# A nanobody interface on an Alkalicoccobacillus N-acetyltransferase

The nanobody covers a surface of the Alkalicoccobacillus N-acetyltransferase where the N-terminal strand, a neighbouring strand and the end of a helix meet. All effects on binding, like the structures behind them, are computed rather than measured.

Target sequence: MIRPALRTDMDALVSIWLTASFKAHDFIAESYWREQQSAMRDVYLPQAHTLVLWNAGEICGFVSLMDHQIAALFVEQEQQGKGYGKQLLRWVQNEYSYLSLQVYTKNERAIQFYKQSGFHIVSEQTDAATGEREYVMEWKKAAE

Starting nanobody: EVQLVESGGGLVQAGGSLRLSCVASGITDSYGLRAWYRQPPGNERDWVATISREQTQEADSVKGRFTVSRDNAKNTLYLQMNSLEPEDTATYYCWDFRNNIWGQGTLVTVSS

Predicted structure:
């Protein structure tokens, strides 16, 4: 079931984000992600519109938006492979007519996930903080 | 200006019913994702129910007793609360996902 994030969720959301980033972004040093924890908890998450997927007493994943940009979409490691990422993304796609995101070019699994969800690559850039290349991807709701 | 206003709270005896309303103004998408939350005295805000374009969901603690619904023409969200128990005592809030705003809340007190 999906609900809005609560202030009491923040530590759990940061933990999910950190653990997932270590695994999905293994081409970036873990120390970078650890250094970003306070900014994630105290700056980015409070400014975002965040939905939490909650099931069986556990937070299974979340999606965070800044305006029309998906700033984060993560599923708890033990909950992966259950379609939760697609479910979170579908809820956001039902609420917006346009979405954008950035994904590291080396994160092939995430790129395929978004392509299969109707996103397409529109440009490529360098993430100044990490020096890693990113795709900018977009999605537009189909006209009726 | 975007605003949510809850109403319908009050004092009710255990086993009773109440219907809460949340009127949205300045929000053009009346079909968007919205939710009910509650804050029991001295506790954090707790999720109660969500309504989206595709479905409704209620928290396990209220399932079968509370029903979320809406009237899109009136841009109004409802919470029908039946078989009320003292632990349902709380301030009830509505929330709109797209605008990330909360109402000011309406107090429900359930006496034994």
């Amino acid at each position: 079931m999906i609900r809005p994030a609560l202030r009491t969720d923040m530590d759990a959301l940061v933990s999910i984000w950190l653990t997932a980033s270590f695994k999905a972004h293994d081409f970036i040093a873990e120390s970078y992600w650890r250094e970003q924890q306070s900014a994630m908890r105290d700056v980015y998450l409070p400014q975002a519109h965040t939905l939490v997927l909650w099931n069986a007493g556990e937070i299974c994943g979340f999606v965070s938006l800044m305006d029309h940009q998906i700033a984060a979409l993560f599923v708890e490691q033990e909950q992966q492979g259950k379609g939760y990422g697609k479910q979170l993304l579908r809820w956001v796609q039902n609420e917006y007519s346009y979405l954008s995101l950035q994904v590291y070019t080396k994160n092939e699994r995430a790129i395929q996930f978004y392509k299969q969800s109707g996103f397409h690559i529109v440009s490529e850039q360098t993430d100044a903080a990490t020096g890693e290349r990113e795709y900018v991807m977009e999605w537009k709701k189909a006209a009726e | 200006e975007v605003q949510l206003v809850e109403s319908g709270g009050g004092l009710v005896q255990a086993g009773g019913s109440l219907r809460l309303s949340c009127v949205a103004s300045g929000i053009t998408d009346s079909y968007g994702l919205r939710a009910w939350y509650r804050q029991p005295p001295g506790n954090e805000r707790d999720w109660v129910a969500t309504i989206s374009r595709e479905q409704t969901q209620e928290a396990d603690s209220v399932k079968g007793r509370f029903t979320v619904s809406r009237d899109n023409a009136k841009n109004t969200l409802y919470l029908q609360m039946n078989s009320l128990e003292p632990e349902d005592t709380a301030t009830y809030y509505c929330w709109d996902f797209r605008n990330n705003i909360w109402g000011q809340g309406t107090l429900v007190t359930v006496s034994s």

Numbering is sequential along each chain and follows no antibody scheme. Initially, binder Ala35, Tyr37 and Trp95 gather around target Pro4, while binder Trp47 lies against target Met1 and Arg3. Each mutant is made from the current lead, the best nanobody so far, beginning with this one.

## The helix end and the N-terminal strand

The pair p.Arg53Ile/p.Asn99Lys makes predicted binding much weaker. In CDR2, Arg53 hydrogen-bonds to the backbone of target Asn94, which an isoleucine side chain cannot do, whereas Asn99 in CDR3 has no stable contact. Losing that bond is a plausible cause, but the mutant cannot be placed reliably on the target and is set aside.

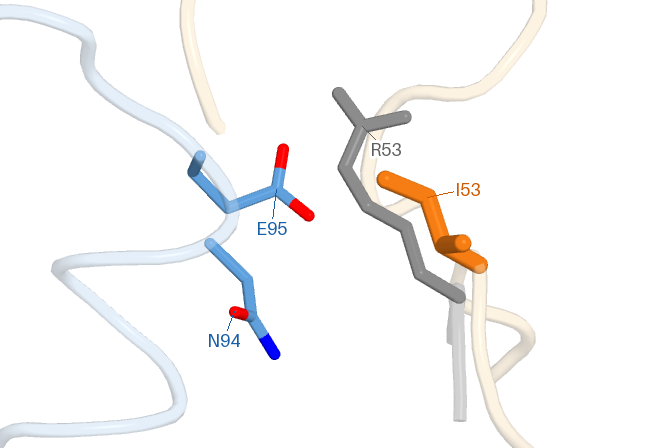
Binder p.Arg53Ile beside target Asn94 and Glu95, with the old side chain gray, the new one orange and target residues blue. Only one of the repeated predictions is pictured each time, with dashes for its possible hydrogen bonds; the text follows the consensus of the predictions, so the two can differ.

Once p.Leu33His/p.Thr50Val is introduced, the nanobody is predicted to become a far weaker binder. Leu33 in CDR1 rests against target Trp91 and Glu95, while binder Thr50 only grazes target Ile2 and Arg3. Polar histidine may be a poor replacement beside the tryptophan, although no dependable complex emerges to show this. The starting design stays.

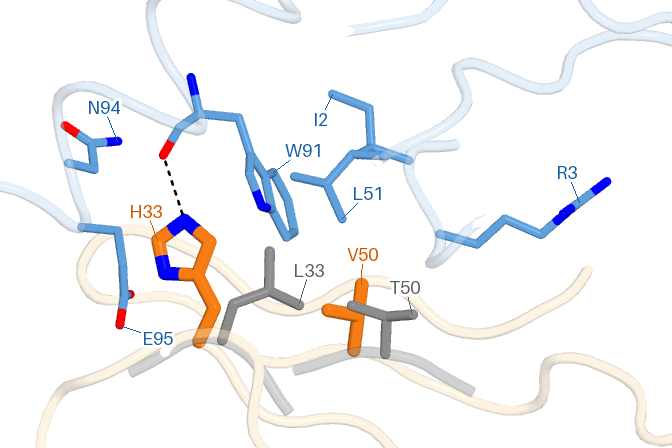
Binder p.Leu33His/p.Thr50Val with target Ile2, Arg3, Trp91 and Glu95.

The computed verdict on p.Arg53Lys/p.Gln57Ser is improved binding. Lys53 merely brushes target Asn94, and Ser57 keeps glutamine's contact with target Trp91 but not those with Met1 and Ile2. Binder Glu54 also loses its hydrogen bond to target Asn94. In exchange, binder Thr50 bonds to the backbone of target Ile2, binder Asp60 meets target Met1, and the backbone of binder Arg98 bonds to target His49. The smaller serine may let its neighbours settle against the strand. This mutant becomes the current lead.

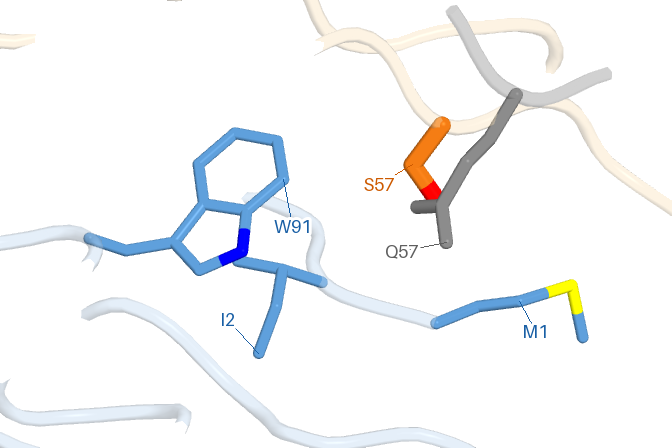
Binder p.Gln57Ser with target Met1, Ile2 and Trp91.

## CDR2 over target Trp91

The predicted outcome of p.Glu54Arg/p.Gln55Val for target engagement is a large loss. In the current lead, Glu54 lightly touches target Asn94 and Gln55 leans on target Trp91. The mutations reverse a charge and shorten the adjacent side chain, but the mutant's position is uncertain and these modest contacts do not explain the drop. It is discarded.

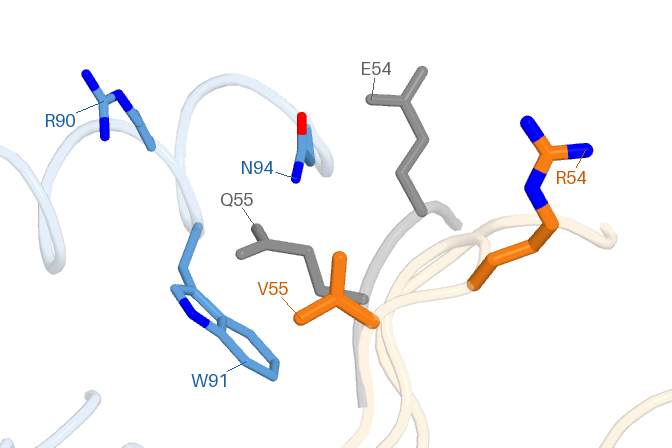
Binder p.Glu54Arg/p.Gln55Val near target Arg90, Trp91 and Asn94.

Combining p.Gln55Arg/p.Ser57Gln makes modelled binding much weaker. Both original residues lie against target Trp91, and both replacements are longer. Crowding around the ring is possible, though the new contacts are unresolved. Since the starting design accommodates Gln57, the arginine or the combination may be responsible. The current lead stands.

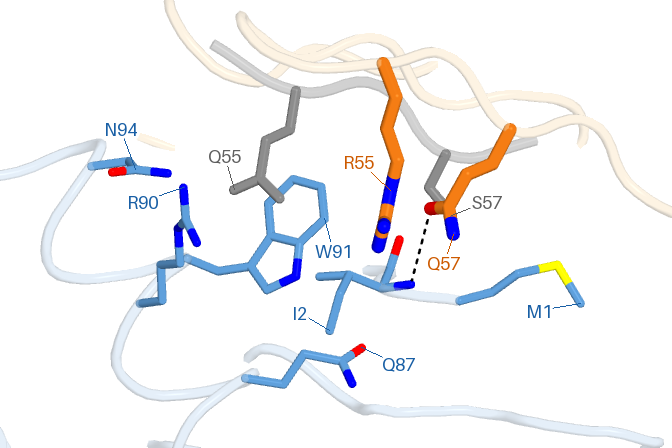
Binder p.Gln55Arg/p.Ser57Gln among target Met1, Ile2, Arg90 and Trp91.

With p.Tyr31Arg/p.Gln55Val introduced, the nanobody is expected to become a much tighter binder. Binder position 31 has no persistent contact before or after. Val55 takes over glutamine's contact with target Trp91, offering a compact nonpolar surface to the ring. Nearby, binder Ser52 gains hydrogen bonds to target Asn94 and Glu95, while binder Phe97 leaves target Glu95 and Tyr96. Better seating of CDR2 may explain the gain, but valine cannot take sole credit, having fared badly alongside Arg54. Both mutations are carried forward.

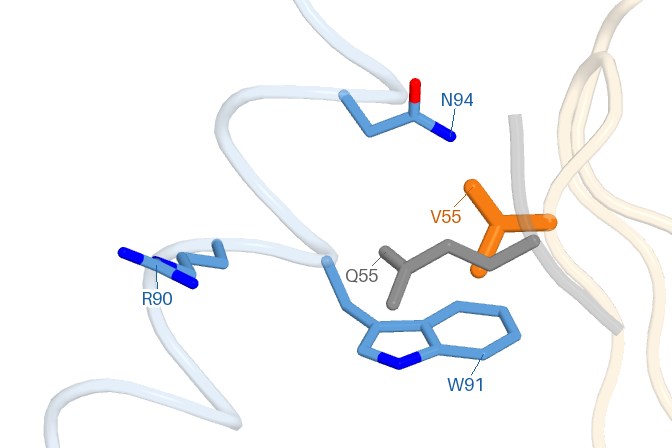
Binder p.Gln55Val with target Arg90, Trp91 and Asn94.

## The strand face and the adjoining helix

For p.Ala59Val/p.Phe97Ile, the predicted verdict is greatly worsened binding. Phe97 in CDR3 spreads over target His49, Thr50 and Leu51, whereas binder Ala59 scarcely reaches target Met1. Branched isoleucine probably cannot cover this strand as a flat ring does. The mutant finds no well-defined orientation and is dropped.

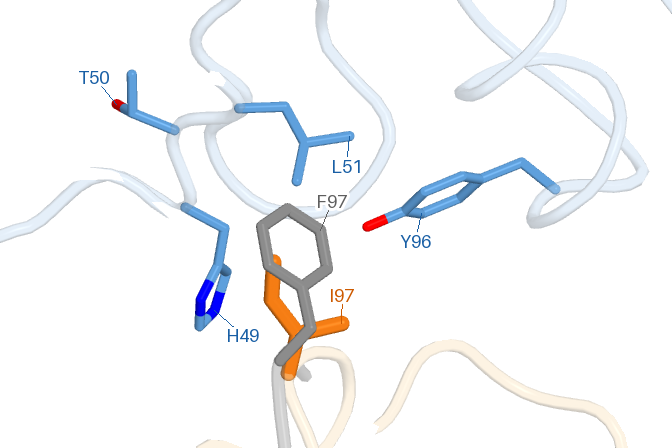
Binder p.Phe97Ile with target His49, Thr50, Leu51 and Tyr96.

The computed outcome of p.Thr28Ile/p.Ile51Met is an improvement in engagement. Binder position 28 remains without steady contact, and Met51 gives up isoleucine's faint touch on target Trp91. Binder Lys53 now packs against target Asn94, suggesting an indirect effect on loop shape, though the contacts explain little. This mutant becomes the current lead.

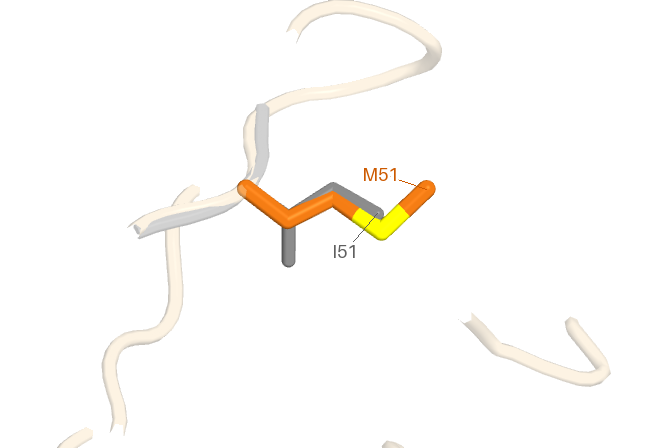
Binder p.Ile51Met, with no target residue near enough to be drawn.

The pair p.Leu33Phe/p.Lys53Gln makes predicted binding far weaker. Binder Leu33 fits among target Pro4, Leu51, Trp91 and Glu95, and binder Lys53 hydrogen-bonds to the backbone of target Asn94. Phenylalanine may overfill that space, while glutamine removes a positive charge suited to the carbonyls at a helix end. No trustworthy arrangement distinguishes these possibilities, and neither mutation is kept.

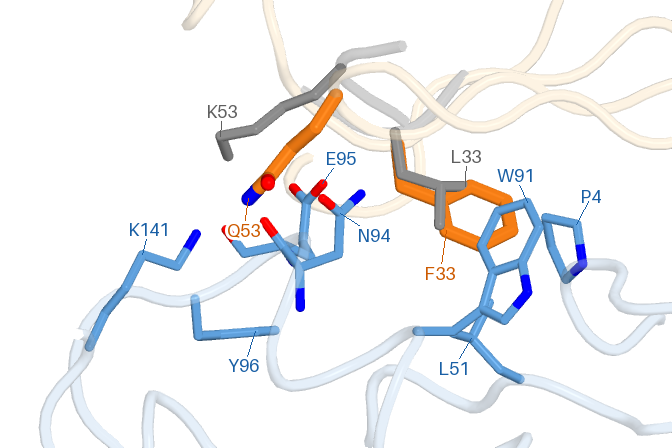
Binder p.Leu33Phe/p.Lys53Gln, overlaid on the earlier design's pose, near target Pro4, Leu51, Trp91 and Asn94.

Once p.Leu33Met/p.Trp95Tyr/p.Asn99Thr is introduced, the modelled nanobody binds neither more tightly nor more weakly. Met33 preserves leucine's packing against target Leu51, Trp91 and Glu95 and its backbone bond to Glu95, but loses Pro4. Binder Tyr95 covers target Pro4 as tryptophan does, and Thr99 adds only a glancing contact with target His49. Similar chemistry appears to do similar work, and the current lead is retained.

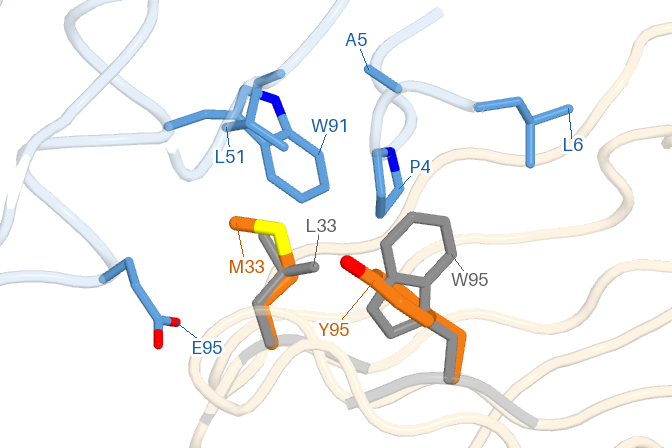
Binder p.Leu33Met/p.Trp95Tyr with target Pro4, Leu51, Trp91 and Glu95.

## CDR2 between target Ile2 and Asn94

The predicted verdict on p.Val55Arg/p.Ser57Asn is sharply worsened binding. Binder Val55 and Ser57 both touch target Trp91, and the serine now also hydrogen-bonds to the backbone of target Ile2. Larger polar side chains may disrupt this close fit, although their placement remains undetermined. The mutant is not adopted.

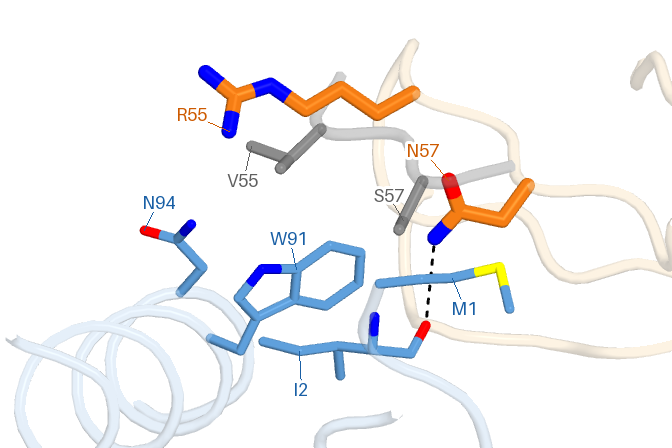
Binder p.Val55Arg/p.Ser57Asn near target Met1, Ile2, Trp91 and Asn94.

The expected outcome of p.Lys53Arg/p.Glu54Arg/p.Asn100Ala is improved engagement. The restored Arg53 still lies against target Asn94, but bonds to the backbone of Glu95 where lysine bonds to that of Asn94. Both sit near the like charge of target Lys141. Binder position 54 makes no lasting contact either way, and Ala100 loses a marginal one with target His49. The shifted bond or the added positive charge near target Glu95 may help, but the effects are not separable. All three mutations enter the current lead.

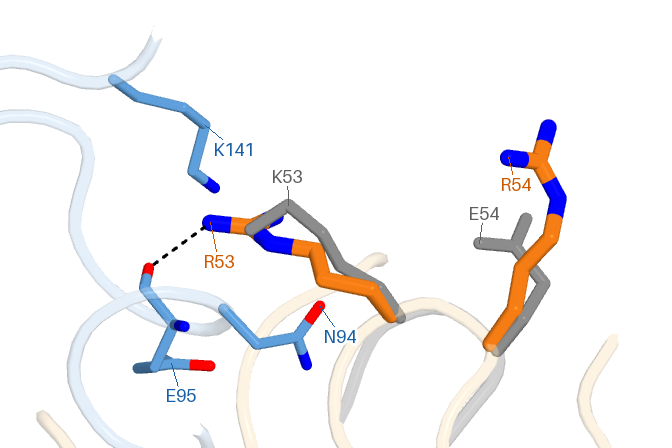
Binder p.Lys53Arg/p.Glu54Arg with target Asn94, Glu95 and Lys141.

Introducing p.Thr50Ser/p.Arg53Leu makes computed binding much weaker. Binder Thr50 bonds to the backbone of target Ile2 and touches Trp91; serine keeps the hydroxyl but lacks the methyl group. Leucine cannot reproduce arginine's hydrogen bond to target Glu95. Either loss could matter, and no convincing complex is obtained. The current lead is unchanged.

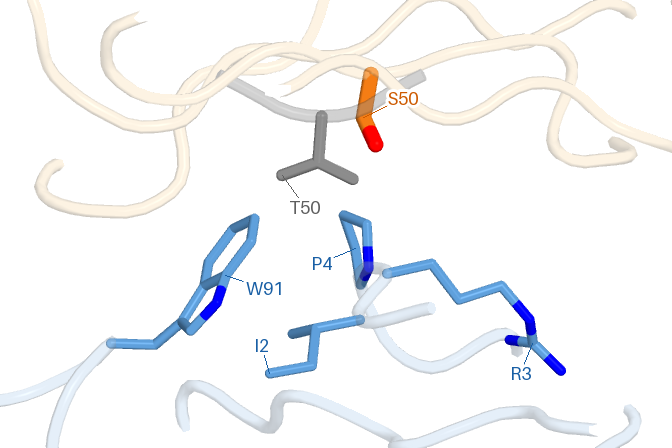
Binder p.Thr50Ser with target Ile2, Arg3, Pro4 and Trp91.

## Around target Pro4, Trp91 and Glu95

With p.Gly32Tyr/p.Ala35Asn/p.Arg98Glu in place, the nanobody is predicted to become a far weaker binder. Binder Arg98 forms a salt bridge with target Glu95 and rests on Tyr96, so glutamate could turn attraction into repulsion. Binder Gly32 skims target Glu95 and Ala35 abuts target Pro4, where added bulk may not fit. The new contacts cannot be assigned, and the mutant is set aside.

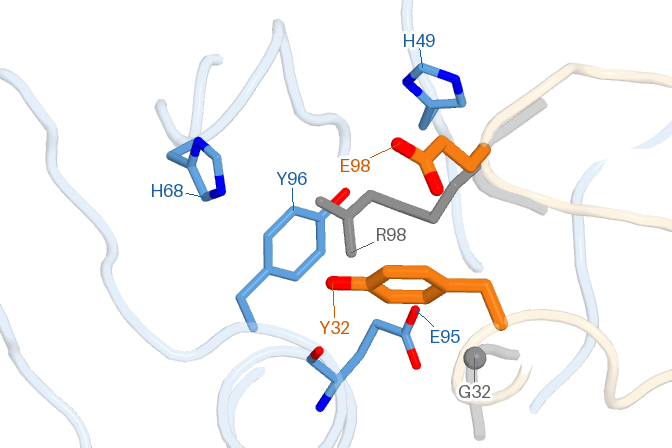
Binder p.Gly32Tyr/p.Arg98Glu, overlaid on the earlier design's pose, near target His49, Glu95 and Tyr96.

For p.Val55Asn/p.Ser57Gln, the modelled verdict is greatly worsened binding. Asparagine puts a polar amide where valine meets target Trp91, and glutamine lengthens the residue beside target Ile2. Although the geometry is unresolved, the result suggests that this pair of positions is best kept compact. The current lead stays.

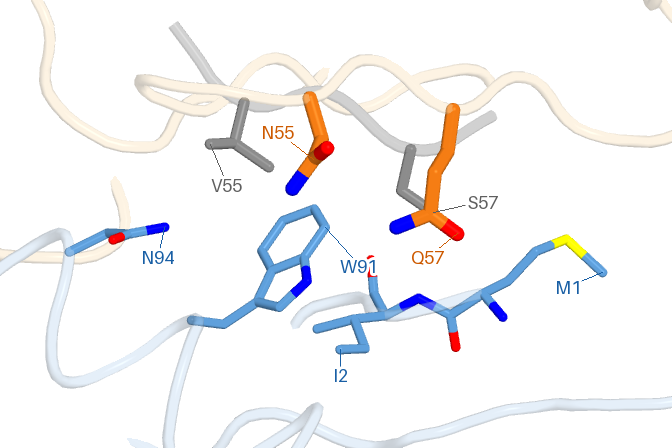
Binder p.Val55Asn/p.Ser57Gln with target Met1, Ile2, Trp91 and Asn94.

The predicted outcome of p.Thr56Ser/p.Phe97Leu is a large loss of engagement. Binder Thr56 hardly contacts target Trp91, whereas Phe97 spans target Pro4, His49, Thr50 and Leu51. As with isoleucine earlier, a nonpolar side chain without the ring may be insufficient. The mutant lacks a reliable bound structure and is discarded.

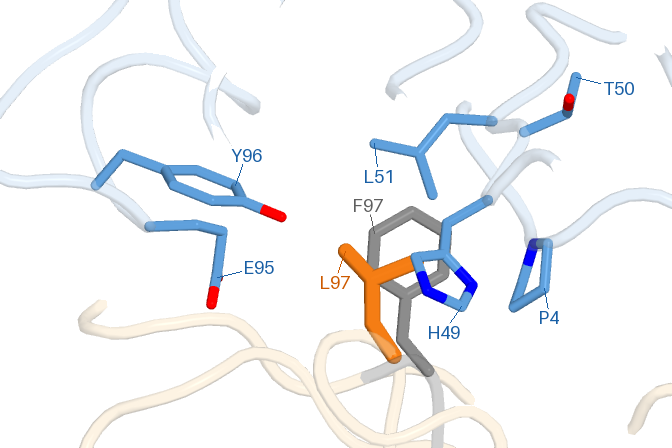
Binder p.Phe97Leu with target Pro4, His49, Thr50 and Leu51.

Together, p.Leu33Ala/p.Thr50Trp/p.Phe97Leu make predicted binding far weaker. Binder Leu33 and Phe97 share target Pro4 and Leu51, so shrinking both probably leaves a cavity. Tryptophan may also crowd the space that binder Thr50 occupies between target Ile2 and Trp91. No clear binding mode results, and none of these mutations is kept.

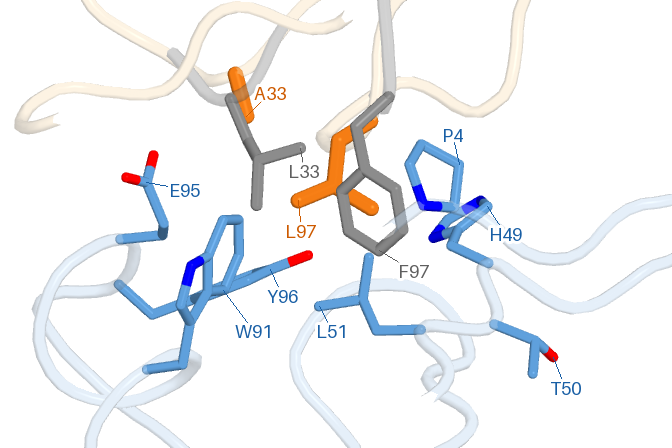
Binder p.Leu33Ala/p.Phe97Leu with target Pro4, His49, Leu51 and Trp91.

## The whole interface

The best design carries p.Thr28Ile/p.Tyr31Arg/p.Ile51Met/p.Glu54Arg/p.Gln55Val/p.Gln57Ser/p.Asn100Ala. Its interface is confidently modelled, and its predicted binding is far stronger than that of the starting nanobody.

Final nanobody: EVQLVESGGGLVQAGGSLRLSCVASGIIDSRGLRAWYRQPPGNERDWVATMSRRVTSEADSVKGRFTVSRDNAKNTLYLQMNSLEPEDTATYYCWDFRNAIWGQGTLVTVSS

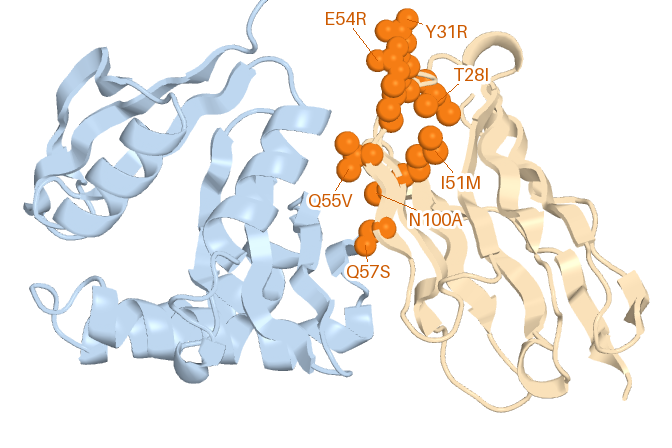
The final complex, with the target pale blue, the binder pale orange and side chains that differ from the start as orange spheres.

The predictions favor a nonpolar centre over target Pro4 and Leu51, formed by binder Leu33, small Ala35 and aromatic Tyr37, Trp95 and Phe97. Methionine at 33 and tyrosine at 95 are tolerated in combination. Framework Trp47 and Trp102 extend the cover to target Met1 and Leu6, respectively, although alternatives there are untested.

Around target Trp91, they favor compact binder residues: Val55 for packing, Thr50 and Ser57 for hydrogen bonds to the backbone of target Ile2, and Ser52 for bonds to target Asn94 and Glu95. At the helix end, they favor long, positive side chains, with arginine or lysine at binder position 53 and binder Arg98 paired with target Glu95.

They disfavor mutants with an uncharged residue at binder position 53, an aliphatic one at 97, an acid at 98, larger polar pairs at 55 and 57, a ring or alanine at 33, or a replacement for Thr50. These preferences are inferred from combined mutations, and context matters: binder Arg54 and Val55 fare badly when introduced together, yet both belong to the best design.